The target was a YpoC-like domain-containing protein, possibly a single domain of it: MKEELIVLEASIDEAIKNRKMKQKENQQKIDRYYQLLIDILNEINEIDSTDRQLDYDKKPLNFNDRIEYFESHKYQYMGYEQIKTMMKEVLKLKAVHDLKKKK

The starting binder was a nanobody (VHH): QVQLQESGGGLVQAGDSLRLSCTTSGSTSRINYMGWFRQAPGEEREFGASISNSDYTTYADSVKGRFTISRDNAKNTVYLQMNSLKAEDTAVYYCAALRRFPTTRPKDWDYWGQGTQVTVSS

The two are predicted to dock like this:
Amino acid sequence: MKEELIVLEASIDEAIKNRKMKQKENQQKIDRYYQLLIDILNEINEIDSTDRQLDYDKKPLNFNDRIEYFESHKYQYMGYEQIKTMMKEVLKLKAVHDLKKKK
Amino acid sequence: QVQLQESGGGLVQAGDSLRLSCTTSGSTSRINYMGWFRQAPGEEREFGASISNSDYTTYADSVKGRFTISRDNAKNTVYLQMNSLKAEDTAVYYCAALRRFPTTRPKDWDYWGQGTQVTVSS
């Protein structure tokens, strides 16, 4: 999970820098990144699903507005920067969640 | 308005392969995902596979590794290649289209085909 995320972010960053976001393989990386965000968000809320839920107890600030912004700018720099910021917030929530699961 | 038409269903033996096709027409510019669902007799419609406009694919666990969703944009057609078919794959298969974020829930999908029967005998 975390290793895949690091590689994926580096790859997307490179694609944006080189203006290659029109290529399908780079757009697939954004689609995967979104799914990773949802998987982690579901995990920390103890939801056994691959689907985005209507609401979450543990979530980034203004999540619904920010995810809609991402969708509206989905393969663009501004959309990626939004979801990347949300990922950082979700990873902090995951760290807290994982500590509570330790004995 | 979007119209979806499935084809390629039929009766096959367990272990066989079958390819379903779904042709799209109408106002398709806002479609972000295409997918295949199935409904066995007496069961609820369940997610099988989906494909995004970038060709990112998602599969239900029950079909992962056996089914492949793909598309040919020149033909406005989405395919479901079904390999190693089992009796439990017997169902009506529906093509569907989705304008928003991906989901496995049938109620969230915007457009549906009329379905094609796949029957797998032992």

The site combined helical target residues (K24, Q27, Q28, D31, R32, Y34, Q35, I67, E68, E71 and S72) with loop residues (T50, D51, R52, K74 and Y75). Numbering is sequential along each chain and follows no antibody scheme. All structures and binding outcomes here were computed, and none was measured.

At the start, the binder's CDR2 lay against the target stretch from K24 to R32, while Y33 in CDR1 hydrogen-bonded to target K74. CDR3 reached from the target's Y34 and D51 loop to the helix carrying I67, E68 and E71. Each mutant was compared with the parent sequence, meaning the best design up to that point.

## Mutant 1: T58K/F101W/P102I

Predicted affinity increased with T58K/F101W/P102I. In CDR2, T58 had made no lasting contact, whereas K58 hydrogen-bonded to target T50, including its backbone, packed against it and formed a salt bridge with target D51. In CDR3, W101 kept the phenylalanine's packing on target R52, I67 and E71, exchanging Y34 and F70 for E68. I102 only grazed target Y34, where the proline had packed.

A long, positively charged side chain suits an acidic loop, but the substitutions came together, so the gain could not be assigned to one. All three entered the parent sequence.

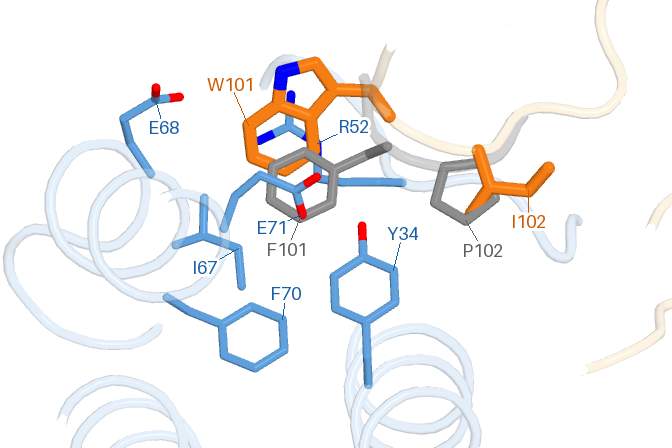
F101W and P102I near target Y34, R52, I67, E68, F70 and E71, with old side chains gray, new ones orange and target residues blue. Here and below, any dashes link polar atoms that lie close in one sampled model; a bond that most other predictions lack is treated as absent in the text.

## Mutant 2: S54Q

S54Q made predicted binding much weaker. In CDR2, S54 had packed against target Q27 and Q28, hydrogen-bonding to Q28 through its backbone and also to D31. The mutant could not be docked with confidence. Glutamine can make hydrogen bonds too, so its extra length was a plausible problem in this close-fitting spot.

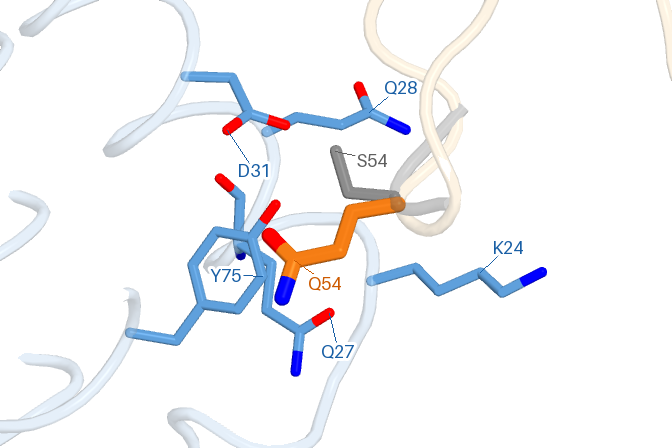
S54Q, overlaid on the parent's pose, near target K24, Q27, Q28 and D31.

## Mutant 3: K58N

Predicted affinity fell sharply with K58N. Asparagine kept none of the lysine's contacts with target T50 and D51, probably because it is shorter and uncharged. The effect spread to CDR3, where W101 stopped packing on target I67 and R105 on target D51.

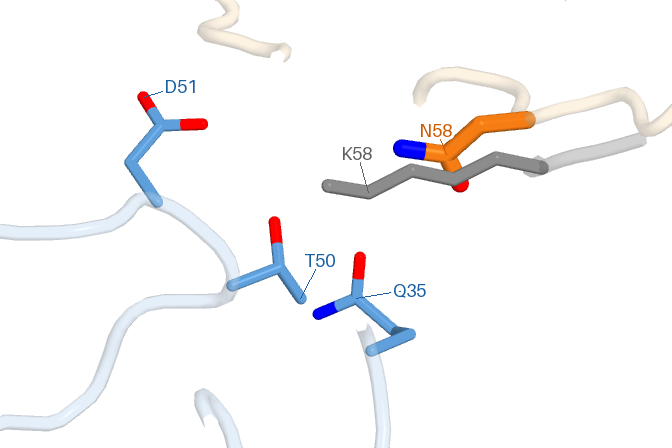
K58N beside target Q35, T50 and D51.

## Mutant 4: S54M

S54M was predicted to be strongly deleterious, and no reliable complex emerged. Methionine is longer than serine and has no hydroxyl to offer target D31. With both a polar and a nonpolar replacement faring badly, limited room near target Q27 and Q28 seemed a likely explanation.

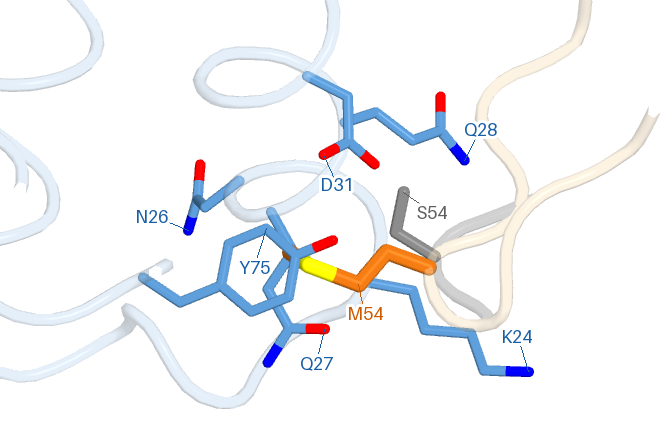
S54M, superposed on the parent's pose, near target Q27, Q28 and D31.

## Mutant 5: K58I/W101A

For K58I/W101A, predicted binding was far weaker. I58 lost the polar links to target T50 and D51 and merely brushed target Q35. A101 packed only on target E71, leaving the R52, I67 and E68 surface that tryptophan had covered. Binder Y33 gained a hydrogen bond to target E71, while R105 lost its packing on target D51. Losing either the charge or the large ring could have been costly.

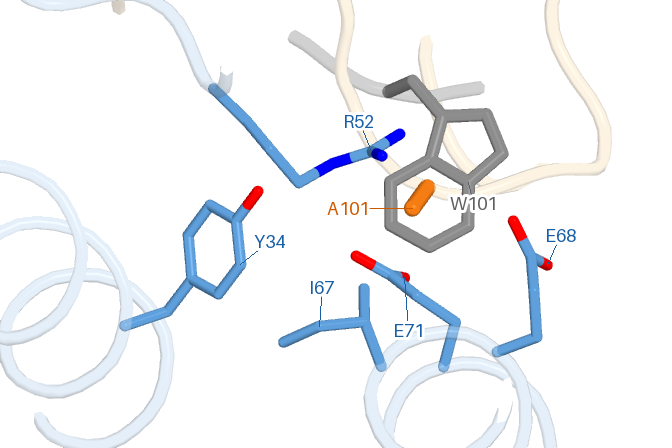
W101A among target Y34, R52, I67, E68 and E71.

## Mutant 6: S54I/Y56W/K58S

A large decrease in predicted affinity followed S54I/Y56W/K58S, and the binding pose was uncertain. These CDR2 substitutions removed the serine that bonded to target D31, enlarged the ring that lay on target D31 and R32, and took away the lysine paired with target D51. Positions 54 and 58 had already been sensitive on their own, so little could be learned about Y56W.

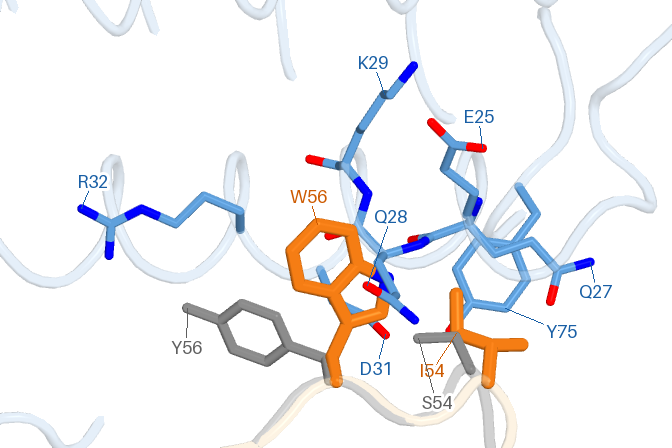
Y56W and S54I, placed on the parent's pose, near target Q27, Q28, D31 and R32.

## Mutant 7: T104N

T104N greatly weakened predicted binding. In CDR3, T104 had held target D51 through both backbone and side-chain hydrogen bonds. Asparagine kept the backbone bond and the packing but lost the side-chain bond. K58 also lost its salt bridge to target D51 and a hydrogen bond to T50, and R105's packing moved from target D51 to L54. The threonine hydroxyl may have helped position D51 for its other partners.

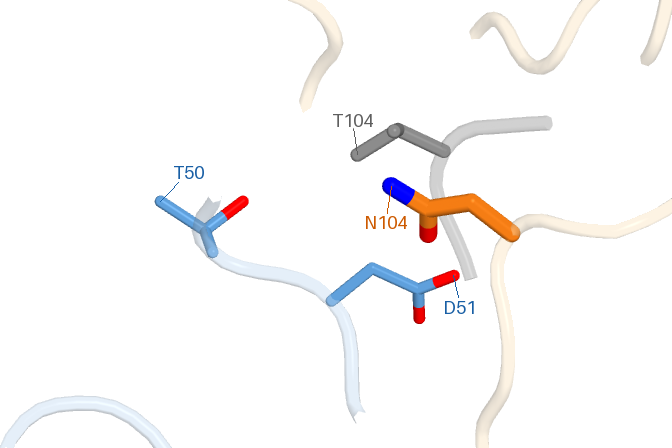
T104N next to target T50 and D51.

## Mutant 8: D55L

D55L was predicted to be highly deleterious. The CDR2 aspartate had formed a salt bridge with target K24, and without it no dependable pose was found. Leucine branches similarly but carries no charge, which suggested that the pairing with the lysine mattered.

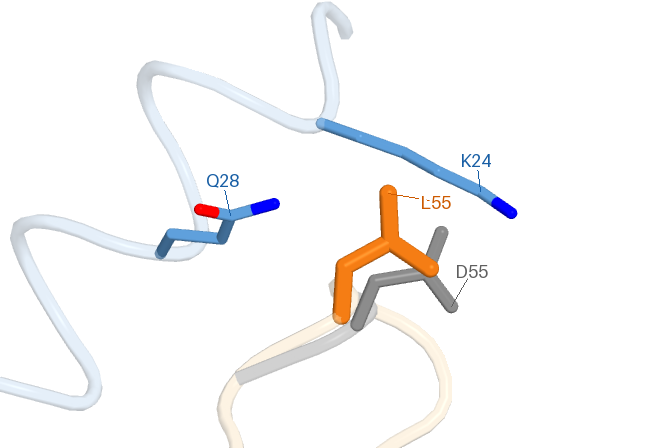
D55L, overlaid on the parent's pose, near target K24 and Q28.

## Mutant 9: S52G

With S52G, predicted binding became stronger. The binder's S52 in CDR2 had hydrogen-bonded to target D31, and glycine made no persistent contact. Y56 gained packing on target Q28, while W101 drew away from target I67, E68 and E71. Glycine may have let CDR2 settle differently, but the contacts did not clearly explain the gain. S52G joined the parent sequence.

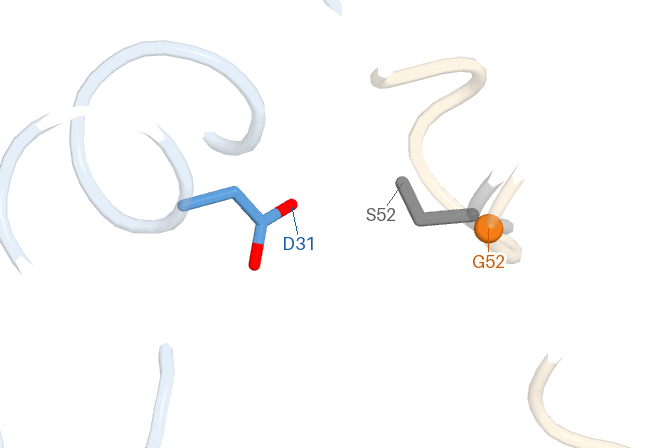
S52G beside target D31.

## Mutant 10: S54D/D55E/R105Y

Predicted affinity dropped steeply for S54D/D55E/R105Y, which had no trustworthy pose. S54D put a negative charge where serine had bonded to the acidic target D31, a likely source of repulsion. D55E kept the charge suited to target K24 but lengthened the side chain, and R105Y removed a positive charge that had lightly touched target D51. Their separate effects were unknown.

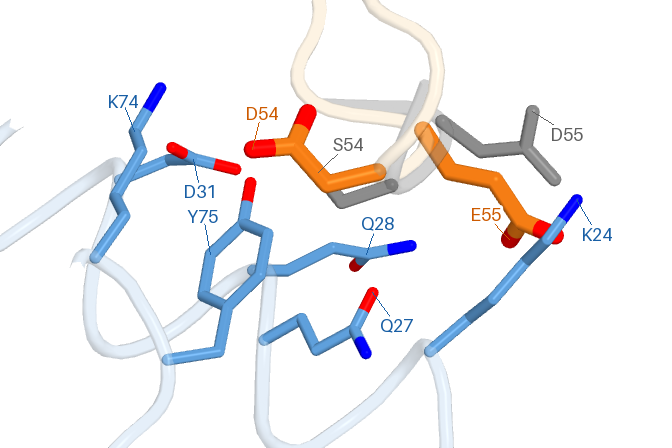
S54D and D55E, laid onto the parent's pose, near target K24, Q27, Q28 and D31.

## Mutant 11: K58R/W101F/D108Y

K58R/W101F/D108Y decreased predicted affinity. Although still positive, R58 hydrogen-bonded to target Q35 in place of T50 and D51. F101 kept the tryptophan's packing on target R52 but lost that on L54. Y108 in CDR3 skimmed target L54, where the aspartate had made no regular contact, and binder T103 gained a hydrogen bond to target D51. Charge alone did not appear to reproduce the lysine's contacts, though any of the substitutions could have contributed to the decrease.

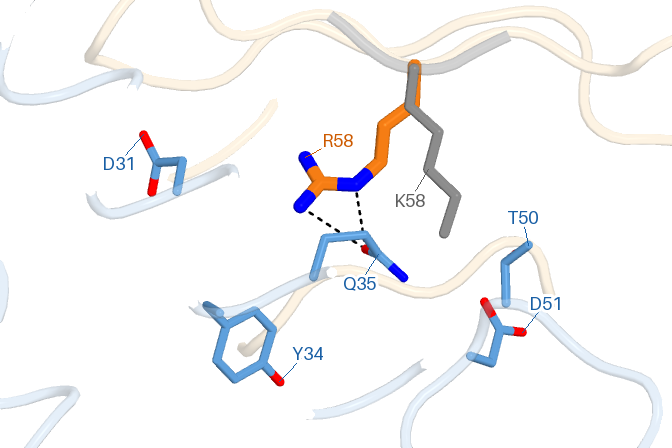
K58R near target Q35, T50 and D51.

## Mutant 12: Y56F/R105N

Predicted binding was much weaker with Y56F/R105N, and the complex could not be modelled confidently. Y56 had packed on target Q28, D31 and R32, a polar surface where its hydroxyl may have been useful. R105N removed the positive charge near target D51. Y56F is a small chemical change, but it could not be judged apart from R105N.

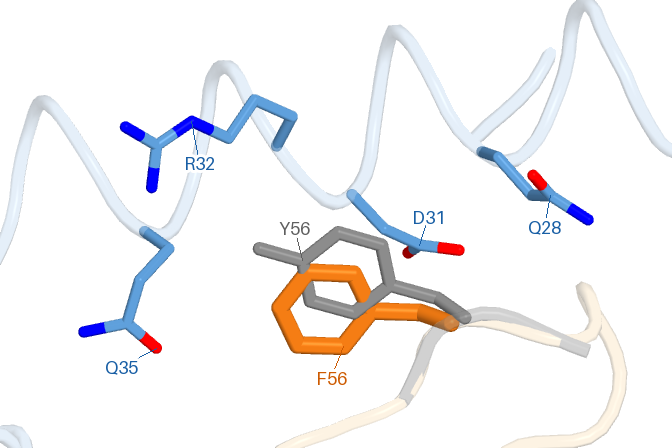
Y56F, superposed on the parent's pose, near target Q28, D31 and R32.

## Mutant 13: W101I

W101I was predicted to be very deleterious. The tryptophan had packed on target R52 and L54, whereas isoleucine packed on target Y34, I67 and E71, and K58 gained a hydrogen bond to target Q35. These new contacts did not compensate. A flat aromatic ring can lie against an arginine in a way that isoleucine cannot, so losing target R52 may have been the cost.

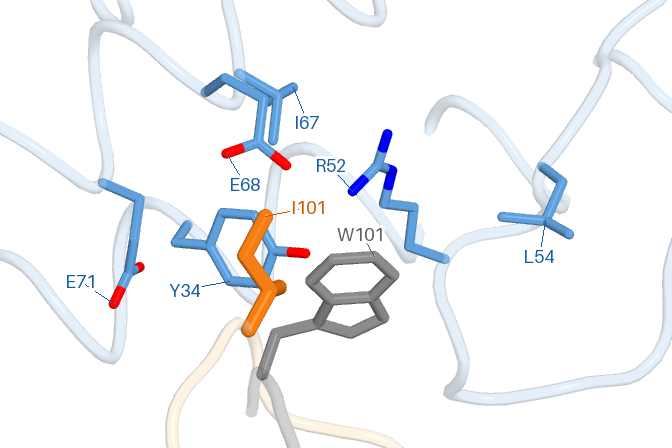
W101I among target Y34, R52, L54, I67 and E71.

## Mutant 14: R30S/T103N

R30S/T103N was predicted to be beneficial. Position 30 in CDR1 had no stable target contact before or after, and N103 in CDR3 only grazed target D51, as the threonine had. Elsewhere, R100 regained the salt bridge to target E68 seen in the starting design, and W101 again packed on target I67 and E68. The benefit may have come indirectly from how CDR3 sat, and neither substitution could be credited alone. Both were carried into the parent sequence.

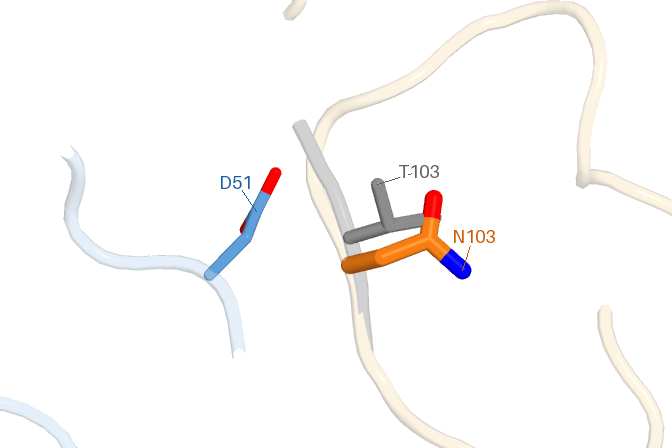
T103N beside target D51.

## Mutant 15: Y56S/K58R/I102V

Predicted affinity decreased greatly with Y56S/K58R/I102V. S56 hydrogen-bonded to target D31 but gave up the tyrosine's packing on Q28, D31 and R32. R58 kept the salt bridge to target D51 without the hydrogen bond to T50, and V102 lost the light touch on target Y34. W101 shifted from target R52, I67 and E68 toward Y34, F70 and K74. Both aromatic contact patches had changed, which plausibly outweighed the new hydrogen bond.

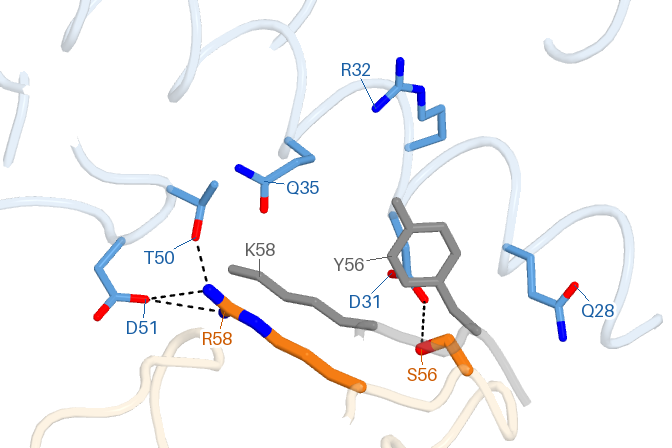
K58R and Y56S near target Q28, D31, R32, T50 and D51.

## Mutant 16: R100F/W101F/N103T

R100F/W101F/N103T weakened predicted binding. In CDR3, F100 could not replace the arginine's salt bridge to target E68 and made only glancing contact with E71. F101 retained the tryptophan's packing on target R52, I67, E68 and E71 and its backbone hydrogen bond to E71, while position 103 still just brushed target D51. New hydrogen bonds joined binder Y33 to target E71 and binder R105 to the backbone of target R52. The missing salt bridge was the most visible loss, but its effect was not isolated.

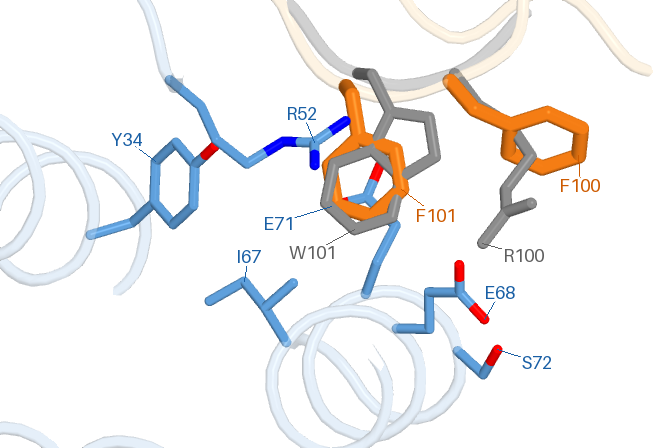
W101F and R100F near target R52, I67, E68 and E71.

## Mutant 17: R105Q

R105Q led to far weaker predicted binding. In this parent sequence, R105 packed on target D51 and formed a salt bridge with it, whereas glutamine offered only a hydrogen bond. The Y56 packing on target Q28 and the R100 salt bridge to target E68 also disappeared. A neutral polar group seemed a poor stand-in for a positive charge here.

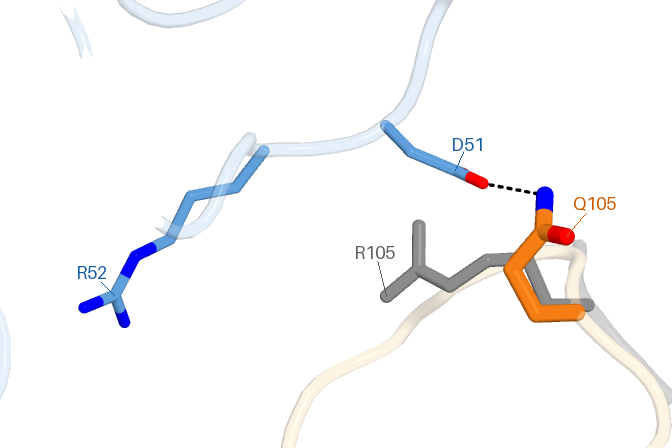
R105Q next to target D51 and R52.

## What the predictions favored

The best design was mutant 14, which carried R30S/S52G/T58K/F101W/P102I/T103N relative to the start. Its interface was modelled with confidence, and its predicted binding was far stronger than the starting nanobody's.

Its sequence was: QVQLQESGGGLVQAGDSLRLSCTTSGSTSSINYMGWFRQAPGEEREFGASIGNSDYTKYADSVKGRFTISRDNAKNTVYLQMNSLKAEDTAVYYCAALRRWINTRPKDWDYWGQGTQVTVSS

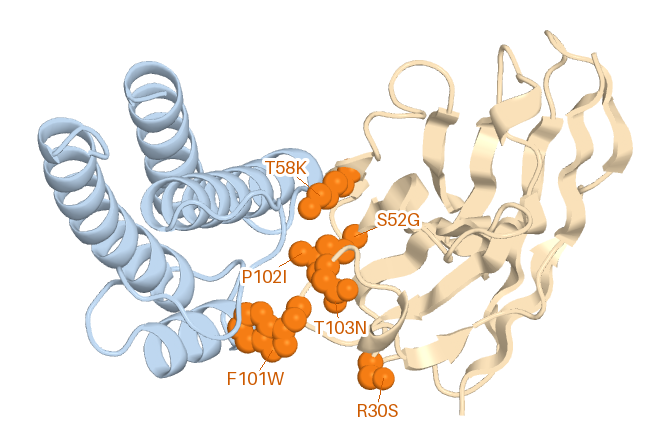
The final complex, with the target pale blue, the binder pale orange and side chains that differ from the start as orange spheres.

The predictions favored surrounding target D51 with complementary side chains: lysine at binder position 58, which also bonded to target T50, a threonine hydroxyl at 104 and arginine at 105. A neutral replacement at any one of these positions sharply reduced predicted affinity, and both mutants with arginine at 58 also fared worse, though alongside other substitutions.

Along the target's K24 to R32 stretch, the predictions favored glycine over serine at binder position 52, a small serine at 54 and aspartate at 55 facing target K24. Tyrosine at 56 covered target Q28, D31 and R32, but was never varied alone. Near target R52, I67, E68 and E71, the predictions favored a large aromatic at binder position 101, with tryptophan in the best design, and arginine at 100 paired with target E68. Binder Y33 bonded to target K74 and went untested.

The changes to avoid, according to these predictions, were enlarging residue 54, removing the aromatic ring at 101, losing the hydroxyl at 104 and neutralizing the charges at 55, 58 or 105.